Scientist: The target is the 4'-phosphopantetheinyl transferase domain-containing protein from unclassified Candidatus Cardinium, or possibly one domain of it.

Target sequence: MSIYSFYAHSLTSFVLLRSVELSIVELKAQLNPLLTACFNDCLISSNEKIRQSLSVRLALQELLKQLGLPIVLLVKDENGRPFLKNDNLHISFSHTRYLVSVALSTAFQVGIDIETTRPQLAVVQSKILTKEESEHVGNSLDKLAIYWCAKEALYKCLMNQQSCNFQKIFVEPFQLQIEGHILAHFSGKKYLMHYKRIDCDINKPPHFCVCCEGHT

Starting minibinder: MTREEREDRLAFLFWLALKELMKEFFDDNPDDDGEDSFEELEFLVNQVEREFQEQRREVRREDRR

Co-folded model of the target and the binder:
Amino acid sequence: MSIYSFYAHSLTSFVLLRSVELSIVELKAQLNPLLTACFNDCLISSNEKIRQSLSVRLALQELLKQLGLPIVLLVKDENGRPFLKNDNLHISFSHTRYLVSVALSTAFQVGIDIETTRPQLAVVQSKILTKEESEHVGNSLDKLAIYWCAKEALYKCLMNQQSCNFQKIFVEPFQLQIEGHILAHFSGKKYLMHYKRIDCDINKPPHFCVCCEGHT
Amino acid sequence: MTREEREDRLAFLFWLALKELMKEFFDDNPDDDGEDSFEELEFLVNQVEREFQEQRREVRREDRR
């Protein structure tokens, strides 16, 4: 199964997730040259990282096709952040070992993050969450993954926030569902995000995906 | 840069270091959820945090002078 999920975050923002399972040769054969023209795999030390980078580009290609949007040149800025050479199209990438994700918005900056719900996330809980947030999370790996993803997705959405202290991002308590909306606060503004549980094949950990639009 | 801006940048860099560490750890240990895996990760995280805390103390010390 190539495409795991395709859904709208809002009227202007869309998410597509796919597995990392195709070979480098297969990926290069399927990809439009505009999405690989600025890709330099000789700078990447690992075939697995090359597969992840090509897989997320294929996910972007698939998302553009689903939306009836043209393929345009994909580049990276000096910080390694991807963007399309079209000022009206905003993208964000994220990946795990098993999945790649892309978000696209036709109106606003967008941020996306995916994480596995592995128990080792608990090691960093006290490092990234406030005491209040930690009390809400308790022992829930699902909530912890969502909180971690929400802070990362918001950061990506705000772009160029070099002084963005993740401890100054506050995510409101919520009732855990298979998917839902959560509210985050930063710099006196509120940001509505959507989270969704993504269940992989048997023997793979579940994921949570969080997407954020940068409008207030 | 102000003290607050310098501390915010340190916190941001700490976050980035934790994200990269966790991503690399999960990639290198795809099926290992055992106690040794926890202890190894905890050690690595504590090393990164110790460096961050030391740099934060230096920022606060400079501001008091």

Colleague: None of these binders has been made or tested; the structures and binding effects are all predictions.

Scientist: The first round tries L18E on the starting design, our initial template. L18, in the binder's first helix, packs against the target's K127. Would this replacement make the binder better?

Colleague: Probably not; it looks far worse, and the template stays. E18 forms a salt bridge with K127, but the binder's F14 loses its contact with that lysine, and other contacts slip too. Lysine has a long hydrocarbon stem, and covering it with leucine seems to be worth more than pairing its charge from here.

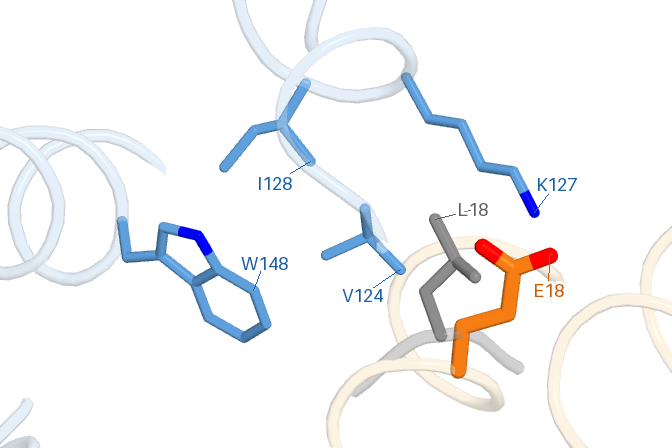
L18E beside the target's V124, K127, I128 and W148, with the old side chain gray, the new one orange and target residues blue. Dashes in these pictures mark polar contacts in a single prediction; the discussion ignores those that don't recur across predictions.

Scientist: Next come A11I and E49L together. A11 rests on the target's N165, while E49, in the binder's second helix, packs against K127 and forms a salt bridge with it. How does predicted affinity change?

Colleague: It falls sharply, so neither is kept. The model cannot place this binder with confidence, which leaves no new contacts to read. Crowding at position 11 or the loss of E49's charge could each be responsible.

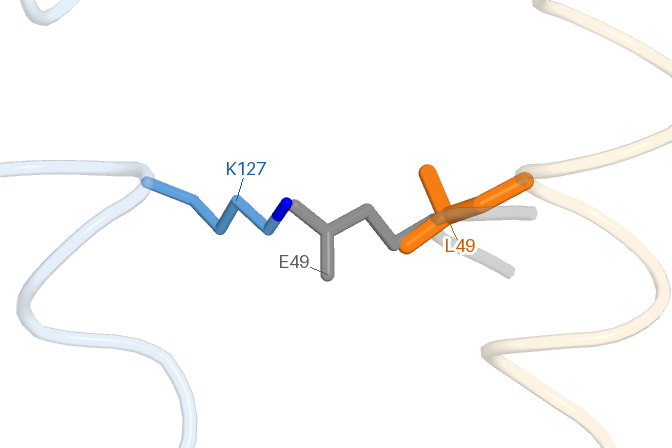
The E49L replacement with the target's K127.

Scientist: W15, in the first helix, sits against the target's I128, W148, E152 and F166, and hydrogen-bonds to E152. Should W15F count as a gain-of-binding variant?

Colleague: Yes, it is predicted to gain binding, and it becomes the template. F15 gives up the hydrogen bond but keeps those neighbors and adds the target's K151. A smaller ring may settle more easily into this site.

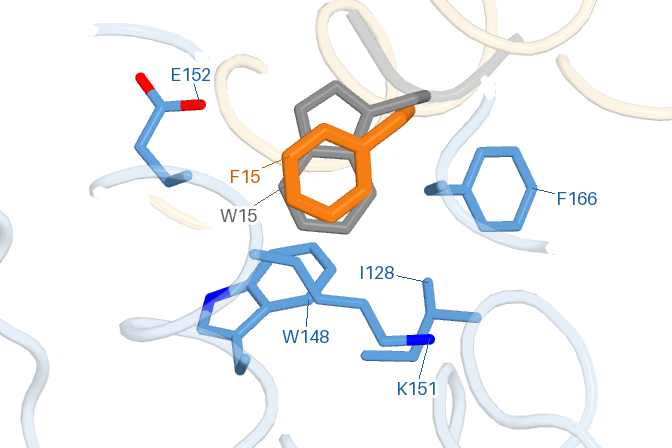
W15F among the target's I128, W148, K151, E152 and F166.

Scientist: Now D8E with A11V. The binder's D8 hydrogen-bonds to the target's N165 and pairs with K168, and A11 lies against N165 and F166. Would this variant bind less well than the template?

Colleague: Yes, less well in the prediction, so both are dropped. E8 only grazes the target's S163, and V11 keeps just N165. The binder's E4 also loses its salt bridge to K168, and F15 leaves W148 and E152. Larger side chains may push this end of the helix out of position, though neither replacement can be blamed separately.

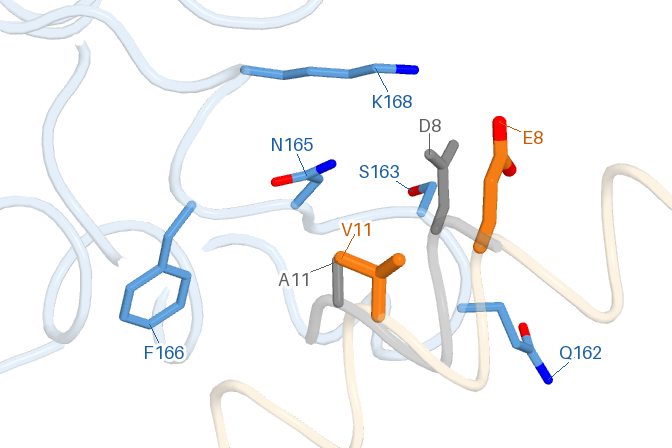
D8E and A11V near the target's S163, N165, F166 and K168.

Scientist: D31, in the loop between the binder's helices, just brushes the target's R118. What is the predicted effect of D31G on binding?

Colleague: None. Glycine makes the same marginal contact, which suggests the aspartate contributes little. The template keeps D31.

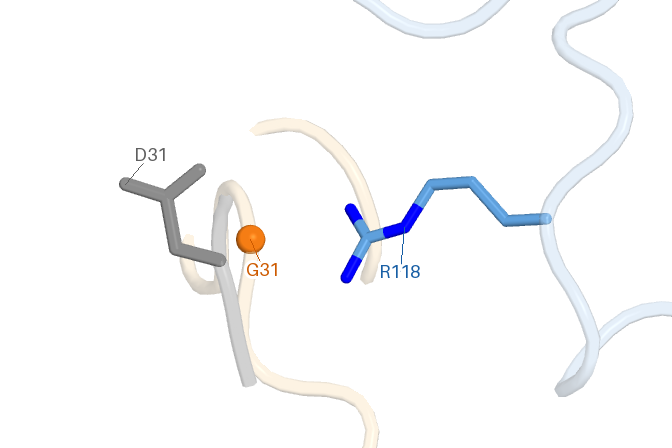
D31G beside the target's R118.

Scientist: L16, in the first helix, leans on the target's Y155. Would L16R improve the binder?

Colleague: Probably not; it looks about unchanged, and L16 stays. Arginine still reaches Y155 and adds a salt bridge to the target's E152. However, the binder's F15 loses its packing on W148 and E152, so the gains and losses may cancel.

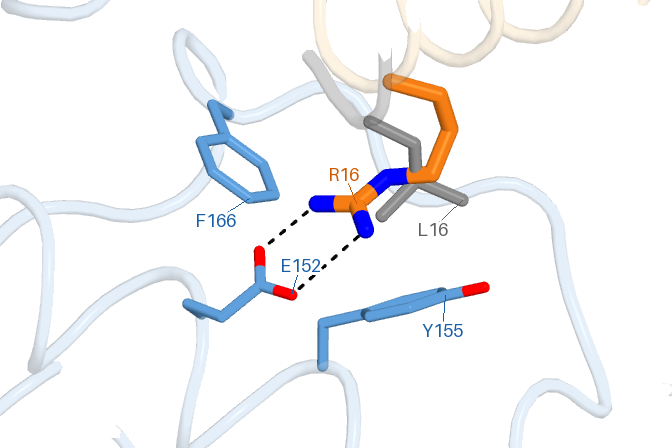
L16R with the target's E152, Y155 and F166.

Scientist: Back in the loop, D31N removes the charge from the residue that skims the target's R118. What happens to predicted affinity?

Colleague: It holds steady, and the template is unchanged. N31 has only glancing contact with the target's Y98 and R118. As with glycine, the charge here appears dispensable.

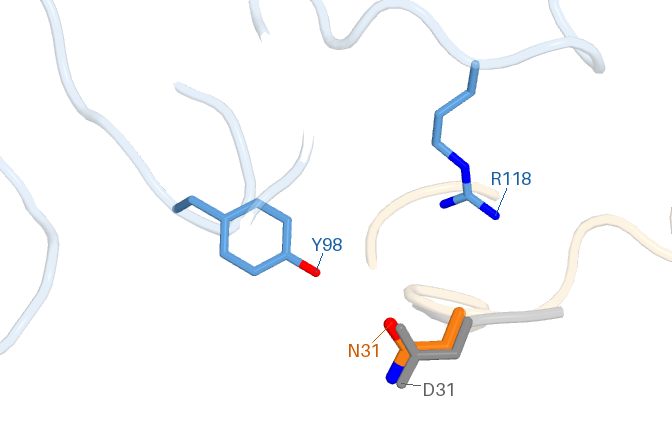
D31N near the target's Y98 and R118.

Scientist: This round combines M22V and F38I. M22, in the first helix, contacts the target's L121, V124 and W148. F38, in the second, covers P119, Q120 and V123. Is this a gain-of-binding variant?

Colleague: Yes, the model has it gaining binding, and both replacements enter the template. V22 retains only W148, and I38 only Q120, so the contacts don't explain the gain. Smaller side chains might let the helices sit more comfortably, but we cannot tell which replacement matters.

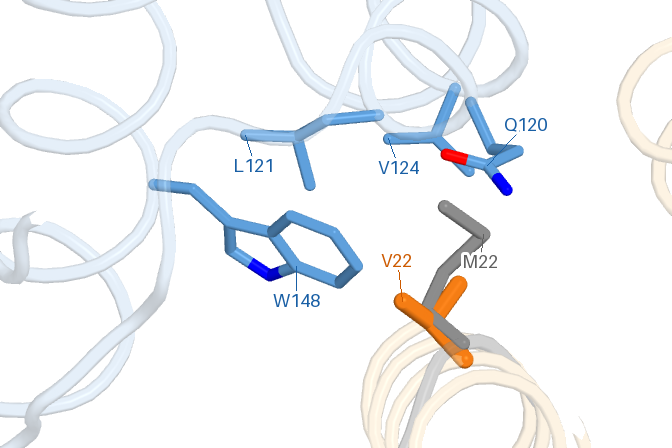
M22V with the target's Q120, L121, V124 and W148.

Scientist: The binder's K19 forms salt bridges with the target's D113 and E115 and lies along W148 and E152. Would K19F bind less well than the template?

Colleague: Yes, it is expected to bind less well, so lysine stays. F19 packs against D113, W148 and E152 but cannot pair with their acidic groups. The binder's K23 picks up a salt bridge to D113, apparently without making up the loss. This acidic patch likely needs a positive charge at position 19.

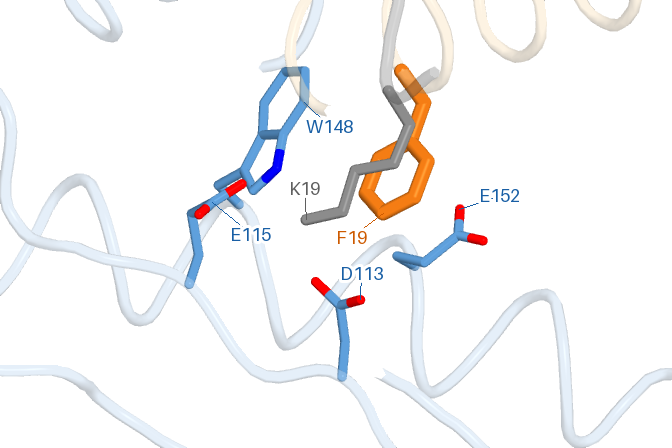
K19F among the target's D113, E115, W148 and E152.

Scientist: The binder's loop residue D33 pairs with the target's R118, touches P119 and hydrogen-bonds to Q120. Give me a verdict on the predicted consequence of D33Y.

Colleague: Decline. The template keeps D33. Tyrosine finds a hydrogen bond to the target's Y98 and packs against R118, K204 and P205, but the aspartate's salt bridge and hydrogen bond are gone. So is the bridge from the binder's K19 to E115. A short acid probably anchors this loop better than a large ring reaching elsewhere.

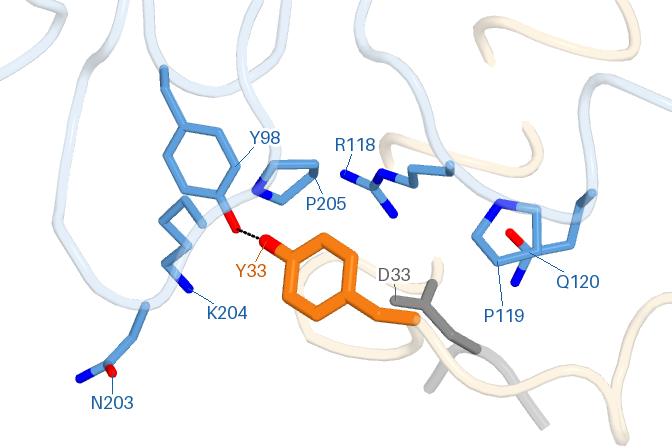
D33Y with the target's Y98, R118, P119, Q120, K204 and P205.

Scientist: Next are E4Y and F25V, both in the first helix. E4 has a salt bridge to the target's K168, and F25 hardly reaches Q120. Would the pair make the binder better?

Colleague: Probably not; it looks much worse, and both are discarded. Neither new residue holds a steady contact with the target, and the binder's D33 loses its hydrogen bond to Q120. The missing K168 bridge is a plausible cause, but valine, which is less suited to helices, could also disturb the binder's own shape.

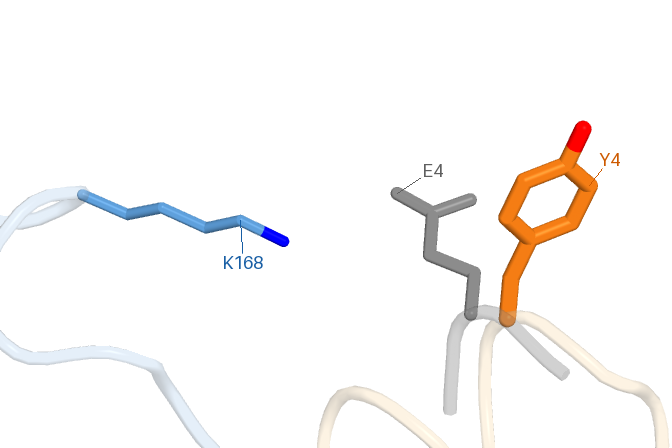
The E4Y replacement with the target's K168.

Scientist: The template's F15 packs against the target's I128, W148, E152 and F166. Describe the change in predicted affinity with F15H.

Colleague: It rises, and H15 joins the template. Histidine hydrogen-bonds to the target's backbone at K127 and F166, and packs against I128, N165 and F166, leaving W148 and E152. Across tryptophan, phenylalanine and histidine, the site seems to prefer a compact ring, especially one that can satisfy nearby backbone groups.

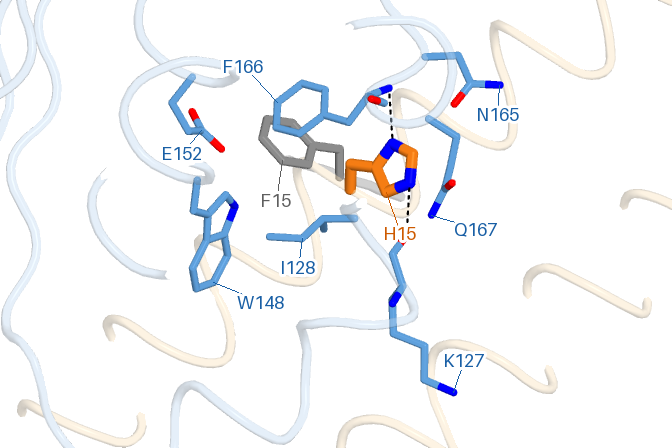
F15H among the target's K127, I128, W148, E152, N165 and F166.

Scientist: P30, in the binder's loop, rests against the target's R97. Should P30W be considered a gain-of-binding variant?

Colleague: No, its predicted effect is neutral, and proline stays. W30 rests against the same arginine, so the extra bulk apparently finds little more to hold.

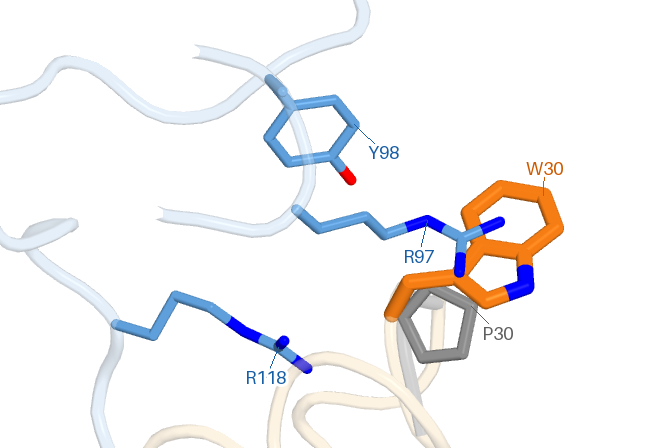
P30W near the target's R97, Y98 and R118.

Scientist: F25H changes the binder residue that only skirts the target's Q120. Would it bind less well than the template?

Colleague: No, about as well according to the model, so F25 remains. H25 is just as peripheral. That hints that E4Y drove the earlier paired loss, but histidine tolerated here doesn't show that valine would be.

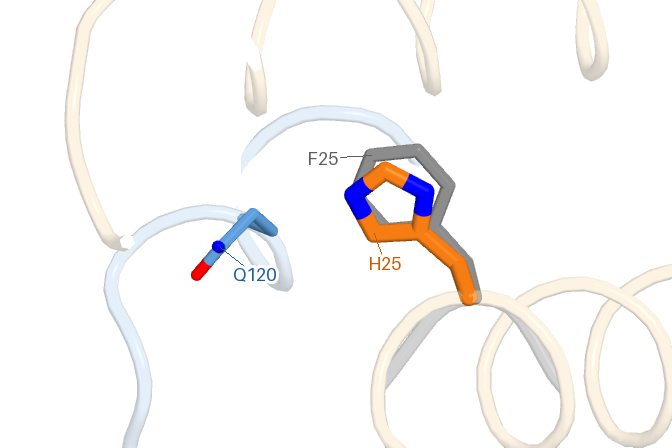
F25H beside the target's Q120.

Scientist: F12, in the first helix, packs against the target's Y155 and C164. What does F12T do to predicted binding?

Colleague: Nothing. T12 keeps both neighbors and adds hydrogen bonds to the target's backbone at C164 and N165. These may simply offset the loss of the aromatic ring. The template retains F12.

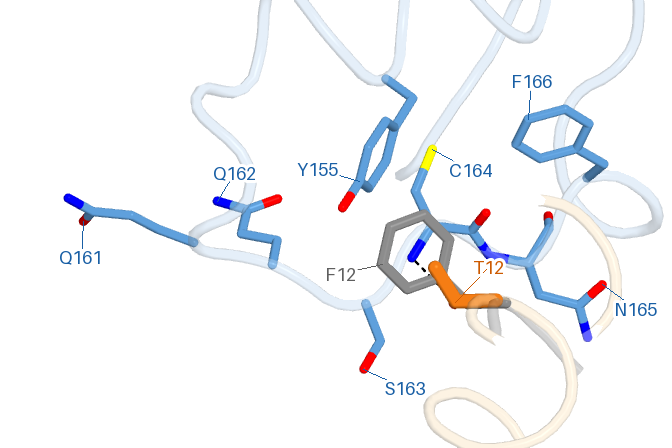
F12T with the target's Y155, C164, N165 and F166.

Scientist: Which design comes out best overall?

Colleague: The one carrying W15H, reached through phenylalanine, along with M22V and F38I. It is predicted to bind far better than the start, with a confidently modelled interface.

Final sequence: MTREEREDRLAFLFHLALKELVKEFFDDNPDDDGEDSIEELEFLVNQVEREFQEQRREVRREDRR

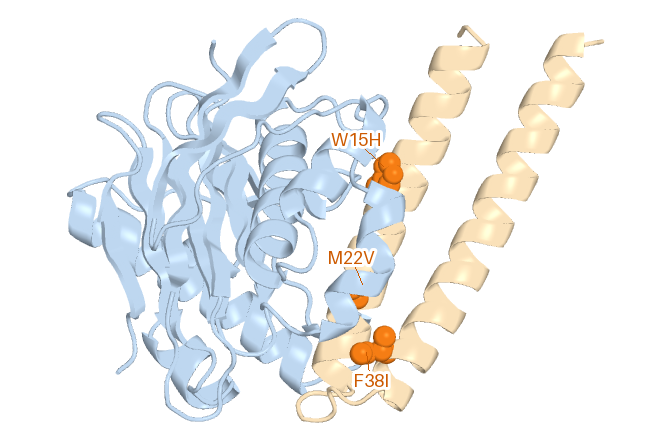
The whole final complex, with the target pale blue, the binder pale orange and side chains that differ from the start as orange spheres.

Scientist: So what does this target want from a binder?

Colleague: In the first helix, the predictions favor histidine at 15 to meet the target's backbone, leucine at 18 against K127, and lysine at 19 for D113 and E115. In the loop, they favor aspartate at 33 for R118 and Q120, alongside the loop's backbone hydrogen bonds. They also prefer valine at 22 with isoleucine at 38, judged only as a pair.

Evidence from other paired replacements supports, less firmly, keeping the binder's E4 and D8 facing K168, a small A11 against N165, and E49 facing K127. Binder positions 12, 16, 25, 30 and 31 tolerate the replacements tried, without predicted gain.

The predictions argue against trading established salt bridges for hydrophobic bulk, or putting an acid at 18. New polar contacts are no guarantee either: those at 12 and 16 leave predicted binding about where it was.